# Reading the interface of a minibinder for a ribonuclease H-like protein

The target is a ribonuclease H-like protein, possibly a single domain, from an unclassified member of the Dolichocephalovirinae.

Target sequence: MNYFLDCEFDGFGGDLLSLALIRQDGAKSLYIILDRAEQPCTPWVEENVKPLLESVPDGLAIWKGLTPADAARTIAAFLLGDDRPHIISDWPDDIAYFCRALMTGPGEMVAKHHLTFEMMRVQSYPTSLEGAVQHNAYWDAMALRHLFSDD

Its site combines a helix face, neighboring strands and exposed loops. The binder has 72 residues, with helices followed by a tail.

Starting binder: SAEERVRELLRRLRETNDVKEIRRLSAEIIRILAEAAASGVNQEAFAKLFDEFVEISKEKGKEKGSKYLFLN

All structures and effects of sequence changes here come from computer prediction, not measurement. Each variant is compared with the parent sequence, the best design so far. Substituted residues are the binder's, and the residues they touch are the target's.

## The helical face

Q: Ala34 rests on target Arg73, Ala36 grazes Leu80, and Phe50 lies against Trp63, Ala77 and Phe78. Is the binder improved by Ala34Tyr, Ala36Met and Phe50Leu?

A: It appears not; predicted binding worsens greatly, and no reliable pose emerges. Tyrosine may crowd the target helix while leucine underfills the aromatic patch.

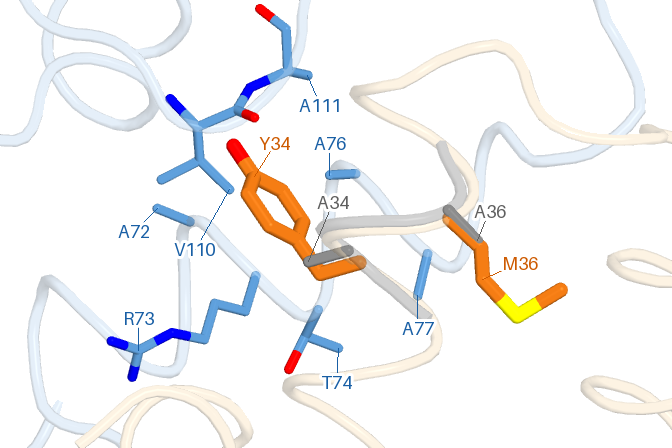
Ala34Tyr and Ala36Met, overlaid on the parent's pose near target Arg73, Ala76 and Ala77, with old side chains gray, new ones orange and target residues blue. The close-ups each come from a single predicted structure, whose polar contacts are dashed; some don't hold up in repeat predictions, and the text doesn't count them.

Q: Glu44 has no lasting contact, while Leu69 touches target Ala61 and Trp63 and pairs backbones with Ile62. Could Glu44Gln and Leu69Ser, together with Phe50Leu at the aromatic patch, weaken the interaction?

A: Yes, they likely weaken it severely. The model cannot place this variant with confidence, perhaps because both side chains against target Trp63 shrink.

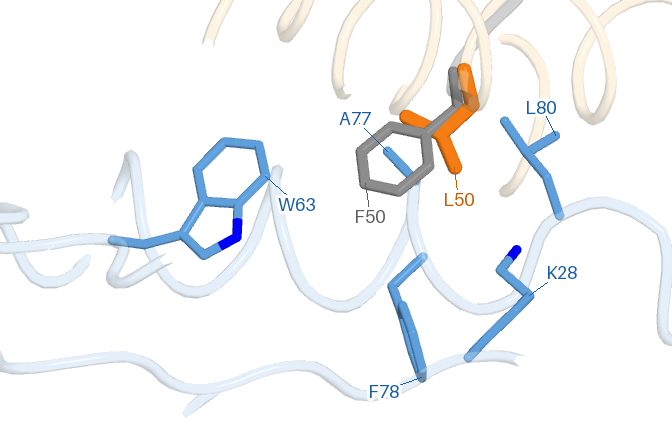
Phe50Leu, overlaid on the parent's pose beside target Trp63, Ala77 and Phe78.

Q: Ala34 meets target Arg73, and Phe70 meets Trp63 and Leu66. True or false: Ala34Pro with Phe70Tyr makes a weaker binder.

A: True, it is predicted to be much weaker. Pro34 adds target Ala76, but Tyr70 loses Leu66, and binder Leu33 and Phe46 leave target Leu80. Proline, lacking a backbone NH, may distort the helix.

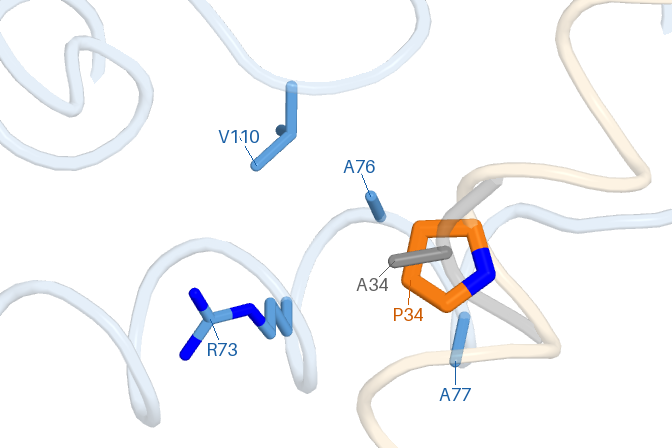
Ala34Pro beside target Arg73 and Ala76.

## The tail and the target's loops

Q: Ala38 has no stable partner; Tyr68 hydrogen-bonds to target Glu54 and lies against Ile62 and Lys64. Do Ala38Gln and Tyr68Ala make a better or a worse binder?

A: Neither; predicted binding stays comparable, and the parent stands. Gln38 hydrogen-bonds to the backbone of target Val110 and touches Lys112, while Ala68 retains only Lys64. Gain and loss may cancel, or both may matter little.

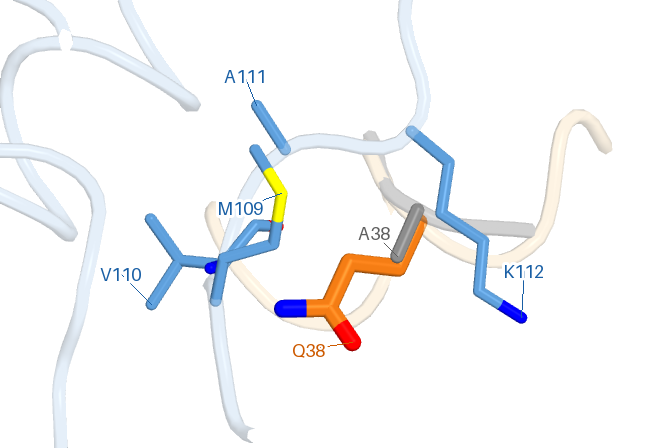
Ala38Gln beside target Val110 and Lys112.

Q: Phe53 and Leu69 both lean on target Trp63. Is the binder improved by Phe53Leu and Leu69Phe?

A: It appears not; the prediction hardly changes, so neither is kept. Leu53 only grazes Trp63, and Phe69 leaves it. Phe69 still touches target Ala61 and pairs backbones with Ile62, which may be enough to secure the tail.

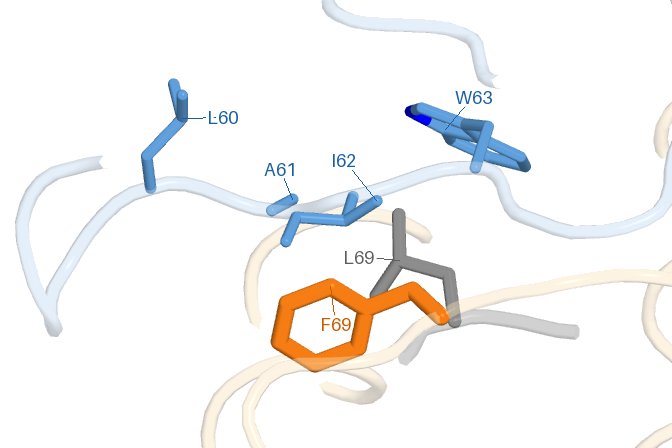
Leu69Phe beside target Ala61, Ile62 and Trp63.

Q: Phe46 covers target Leu80, and Tyr68 hydrogen-bonds to Glu54. Could Phe46Leu and Tyr68Phe weaken the interaction?

A: Unlikely; it should stay similar, and the parent remains. Leu46 still reaches Leu80, and Phe68 still lies against target Glu54, Ile62 and Lys64. The tyrosine's hydrogen bond seems dispensable.

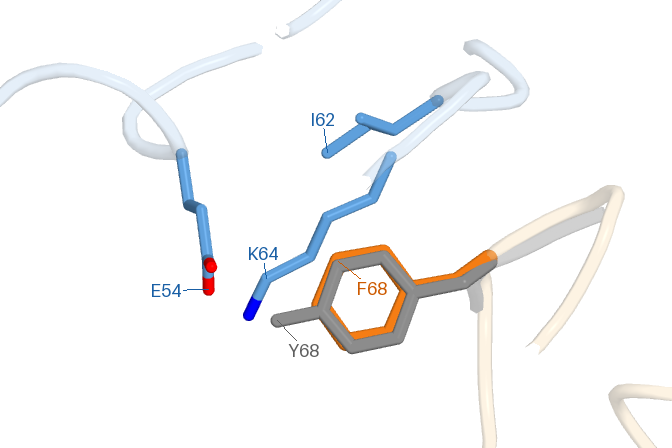
Tyr68Phe among target Glu54, Ile62 and Lys64.

## The helices and tail together

Q: Ala37 nestles against target Ala76 and Leu80, and Tyr68 lies between Glu54 and Lys64. True or false: Ala37Phe with Tyr68Glu makes a weaker binder.

A: True, predicted binding falls sharply. Phe37 additionally reaches target Leu79, Val110 and Ala111, and Glu68 forms a salt bridge with Lys64 but loses Glu54 and Ile62. The added contacts do not explain the drop; crowding at 37 or repulsion from target Glu54 might.

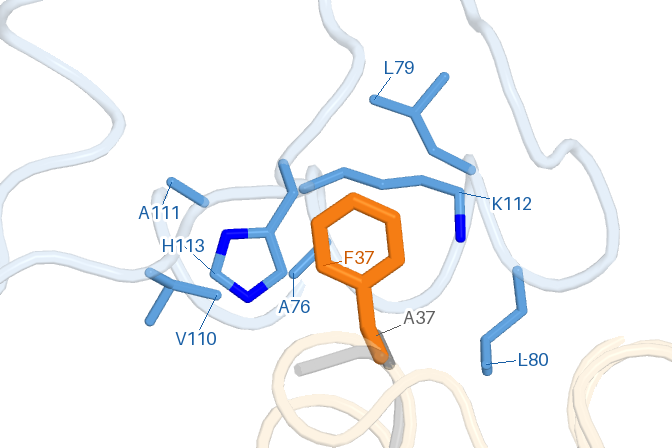
Ala37Phe beside target Ala76, Leu79, Leu80 and Val110.

Q: Ala36 brushes target Leu80, and Val54 rests on Trp63. Do Ala36Pro and Val54Thr make a better or a worse binder?

A: A far worse one, by prediction. Pro36 meets target Lys112, Thr54 only skims Trp63, and binder Ala37 loses target Leu80. Proline may bend its helix, and threonine brings a hydroxyl to a nonpolar contact.

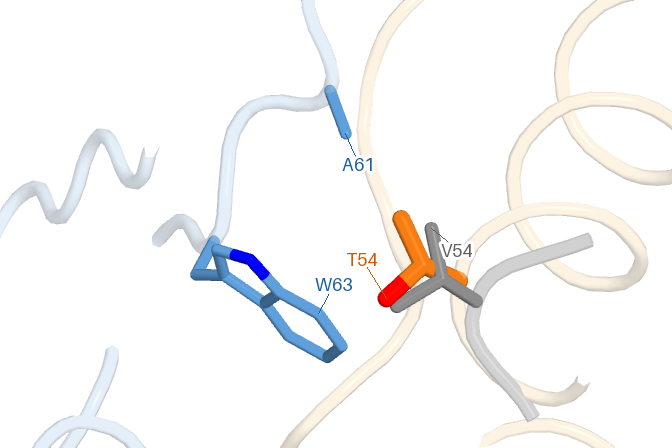
Val54Thr beside target Ala61 and Trp63.

Q: Ala34 touches target Arg73, Phe46 touches Leu80, and Lys67 hydrogen-bonds to the backbone of Glu54. Is the binder improved by Ala34Ile, Phe46Trp and Lys67Leu?

A: It appears not; predicted binding is much poorer, with no dependable pose. The enlarged helix residues may not fit, and leucine's side chain cannot donate a hydrogen bond.

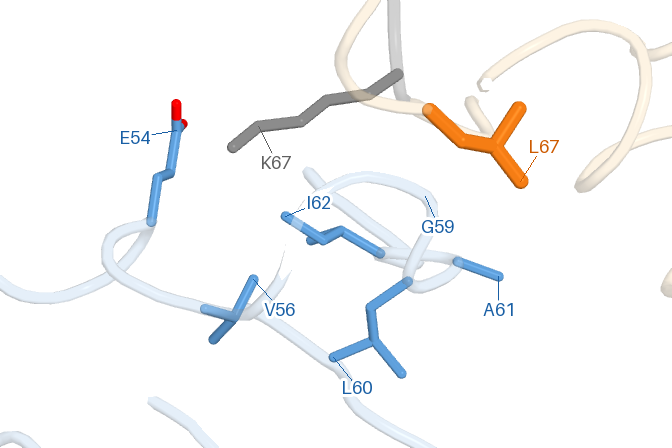
Lys67Leu near target Glu54, Val56 and Ile62.

Q: Phe50 contacts target Trp63, Ala77 and Phe78, while Lys67 reaches Ile62 and the Glu54 backbone. Could Phe50Tyr and Lys67Arg weaken the interaction?

A: Unlikely; they should strengthen it, and this variant becomes the parent sequence. Tyr50 trades Trp63 for target Lys28, and Arg67 hydrogen-bonds to the backbones of Glu54, Val56 and Pro57. Binder Tyr68 also gains a hydrogen bond to target Lys64. Arginine's broad, donor-rich tip plausibly suits the loop's carbonyls, though the credit cannot be divided between the substitutions.

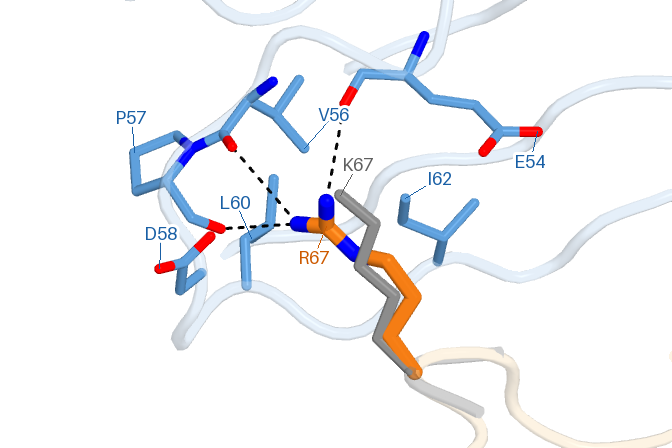
Lys67Arg beside target Glu54, Val56, Pro57 and Ile62.

## Around Leu80 and Val110 of the target

Q: Leu33 and Phe46 both press on target Leu80, and Leu71 touches Asp70. True or false: Leu33Arg, Phe46Trp and Leu71Val make a weaker binder.

A: True, it is expected to be far weaker, and its placement is uncertain. A charge and a larger ring may disrupt the hydrophobic cover over Leu80.

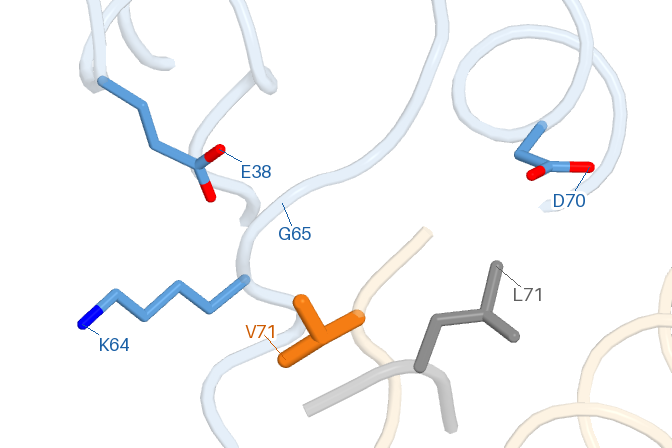
Leu71Val near target Lys64, Gly65 and Asp70.

Q: Ala38 now makes a backbone hydrogen bond to target His113, while Ser57 and Gly61 have no lasting target contacts. Do Ala38Gln, Ser57Ala and Gly61Ala make a better or a worse binder?

A: A better one, by prediction, and it becomes the parent sequence. Gln38 rests on target Val110. Binder Arg67 exchanges the target's Glu54 backbone for that of Leu60 and touches Asp58. The new alanines stay off the target but may stiffen their helix. Ala38Gln appeared earlier in a neutral variant, so its own share is unclear.

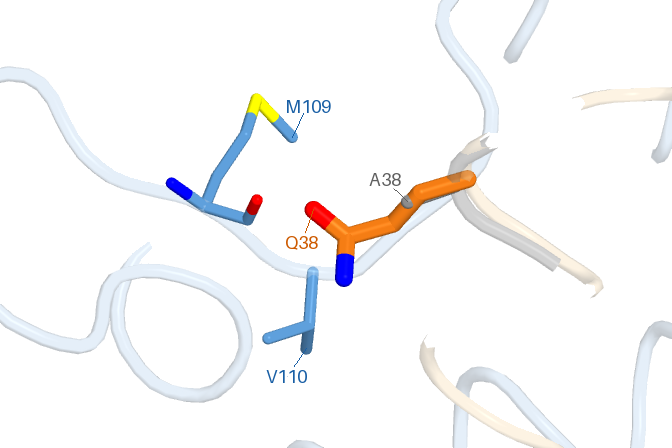
Ala38Gln beside target Met109 and Val110.

## The aromatic patch and its flanks

Q: Tyr50 touches target Lys28, Ala77 and Phe78, Arg67 bonds to the Pro57 and Leu60 backbones, and Tyr68 bonds to Glu54 and Lys64. Is the binder improved by Tyr50Gln, Arg67Gln and Tyr68Arg?

A: It appears not; modelled binding worsens greatly. Gln50 retains only Ala77, Gln67 loses Leu60, and Arg68 brings positive charge near Lys64. Any of these could contribute.

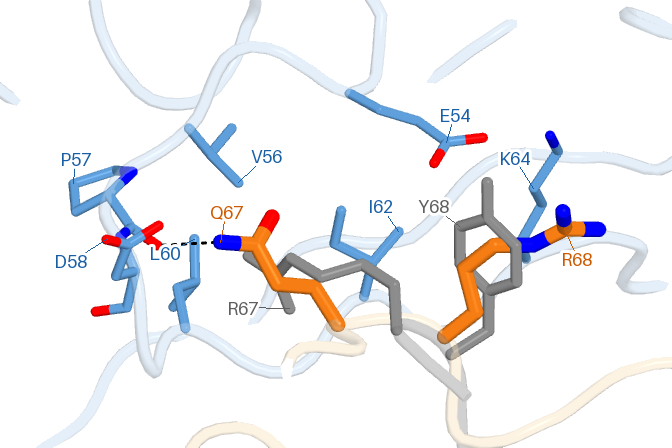
Arg67Gln and Tyr68Arg beside target Glu54, Pro57, Leu60 and Lys64.

Q: Ile30 lies on target Arg73, Ala36 skims Leu80, and Leu69 pairs backbones with Ile62. Could Ile30Ser, Ala36Phe and Leu69Pro weaken the interaction?

A: Yes, they likely weaken it greatly. The binder adopts a different pose, with Ser30 on target Leu80, Phe36 brushing Trp63 and Pro69 detached. Proline may break the backbone pairing that positions the tail.

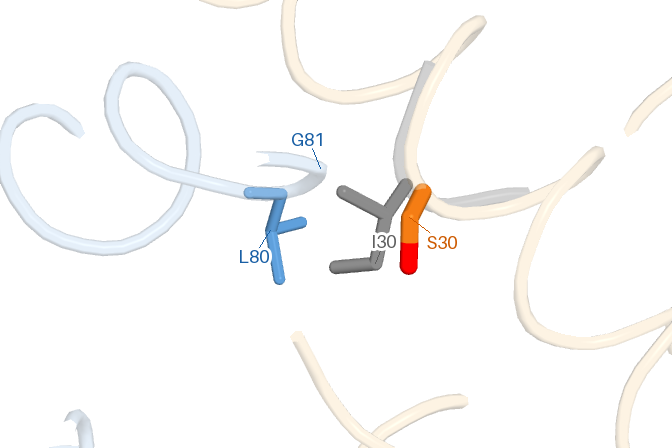
Ile30Ser near target Leu80 and Gly81, with the old binder overlaid on the new pose.

Q: Ala34 meets target Arg73, Ala37 meets Ala76 and Leu80, and Asn72 grazes Asp70. True or false: Ala34Arg, Ala37Gln and Asn72His make a weaker binder.

A: True, it is predicted to be much weaker, with no trustworthy pose. Long side chains probably lack room where the helices meet, and Arg34 may repel target Arg73.

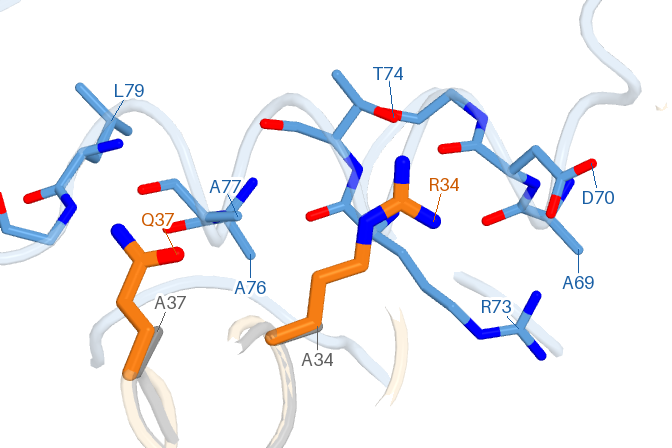
Ala37Gln and Ala34Arg, overlaid on the parent's pose beside target Arg73, Ala76 and Leu80.

Q: Phe46 rests on target Leu80, and Tyr50 on Lys28, Ala77 and Phe78. Do Phe46Val and Tyr50Trp make a better or a worse binder?

A: A much worse one, by prediction. Val46 keeps Leu80, while Trp50 leaves Lys28 for target Trp63 and Thr74, and binder Arg67 loses target Asp58 and Leu60. The larger ring may shift the fit, and valine is a poorer helix former.

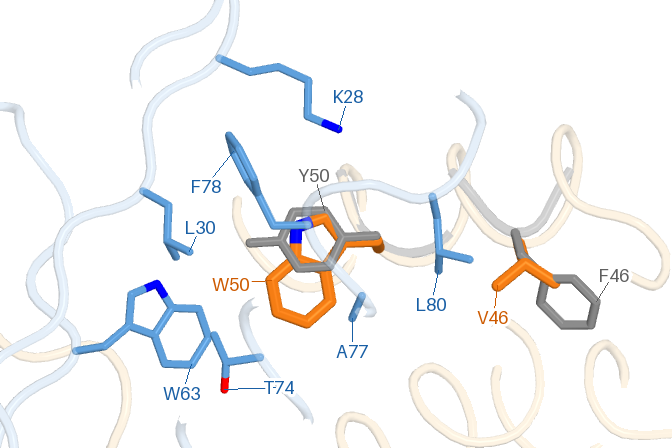
Tyr50Trp and Phe46Val beside target Trp63, Thr74, Phe78 and Leu80.

Q: Ala37 sits against target Ala76 and Leu80, and Tyr50 reaches Lys28. Is the binder improved by Ala37Leu and Tyr50Phe?

A: It appears not; predicted binding drops steeply. Leu37 adds target Ala111 and His113, Phe50 swaps Lys28 for Trp63, and binder Gln38 loses target Val110. Phe50 served in the starting design, so bulk at 37 is suspect, although the lost hydroxyl may also matter.

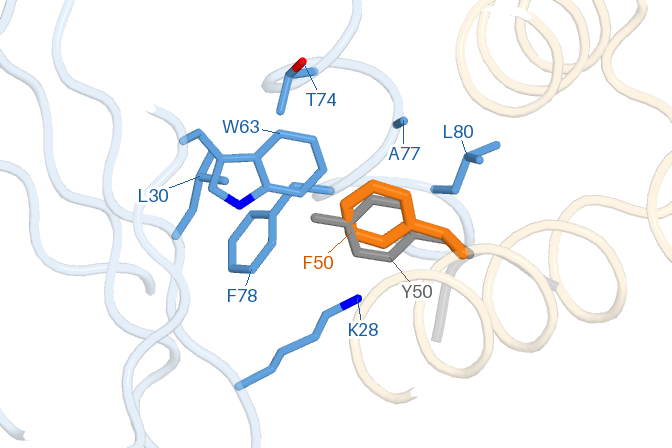
Tyr50Phe among target Lys28, Trp63, Ala77 and Phe78.

Q: Ile30 contacts target Arg73, Tyr50 covers Ala77 and Phe78, and Leu69 lies on Ala61 and Trp63. Could Ile30Val, Tyr50Ala and Leu69Lys weaken the interaction?

A: Yes, they likely weaken it severely, and the model finds no convincing pose. Removing the ring and putting charge beside Trp63 probably strips away much of the hydrophobic contact.

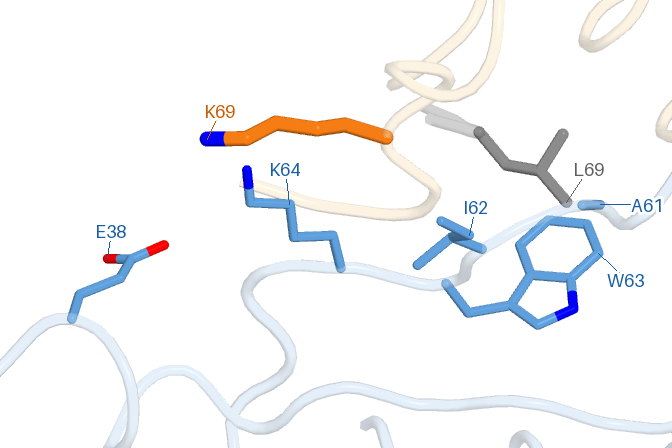
Leu69Lys, overlaid on the parent's pose beside target Ala61, Ile62 and Trp63.

Q: Lys58 touches target Ala61, and Tyr68 hydrogen-bonds to Glu54 and Lys64. True or false: Lys58Gln with Tyr68Arg makes a weaker binder.

A: True, predicted binding is far weaker. Gln58 hydrogen-bonds to the backbone of target Gly59. Arg68 forms a salt bridge with Glu54 but sits near Lys64, and binder Arg67 loses target Asp58 and Leu60. With opposite charges flanking position 68, either sign may meet repulsion.

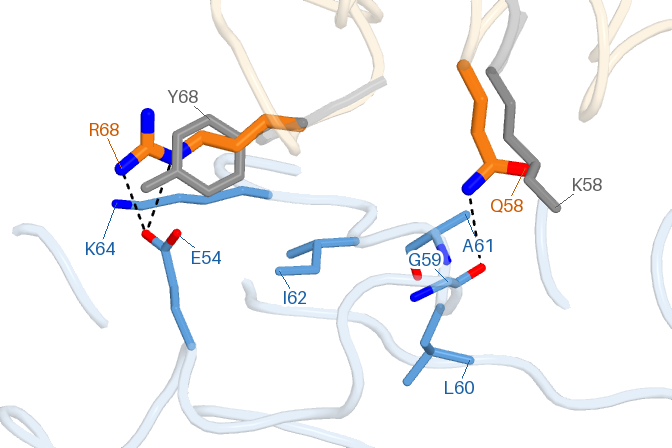
Tyr68Arg and Lys58Gln beside target Glu54, Gly59, Ala61 and Lys64.

## What this target wants

The best design carries Ala38Gln, Phe50Tyr, Ser57Ala, Gly61Ala and Lys67Arg. It is predicted to bind better than the start, with a confidently modelled interface.

Final binder: SAEERVRELLRRLRETNDVKEIRRLSAEIIRILAEAAQSGVNQEAFAKLYDEFVEIAKEKAKEKGSRYLFLN

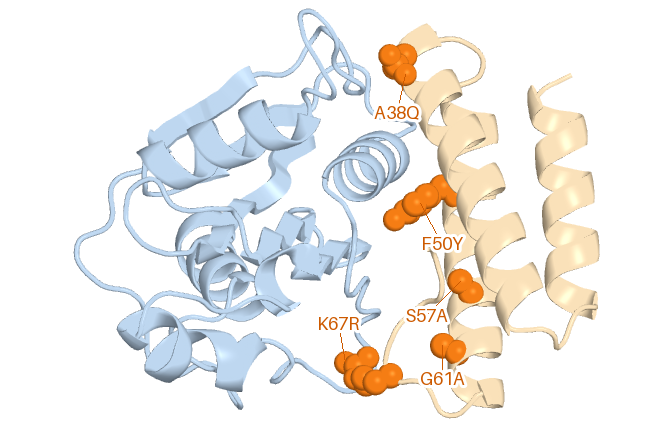
The whole final complex, with the target pale blue, the binder pale orange and side chains that differ from the start as orange spheres.

Since substitutions came in groups, these preferences are inferences. On the binder's helices, the predictions favor small alanines at 34 and 37 against target Arg73 and Ala76, and hydrophobic Leu33 and Phe46 over target Leu80, with leucine tolerated at 46. They favor tyrosine at 50 against target Lys28, Ala77 and Phe78, beside the salt bridge from binder Asp51 to Lys28. Glutamine at 38 and alanines at 57 and 61 accompany a predicted gain.

In the tail, they favor arginine at 67 for the target's loop backbone, an uncharged residue at 68, and leucine or phenylalanine at 69, pairing backbones with target Ile62.

They disfavor helix prolines, bulk at 34 or 37, tryptophan or valine at 46, tryptophan or nonaromatic residues at 50, charge at 68, and polar residues or proline at 69.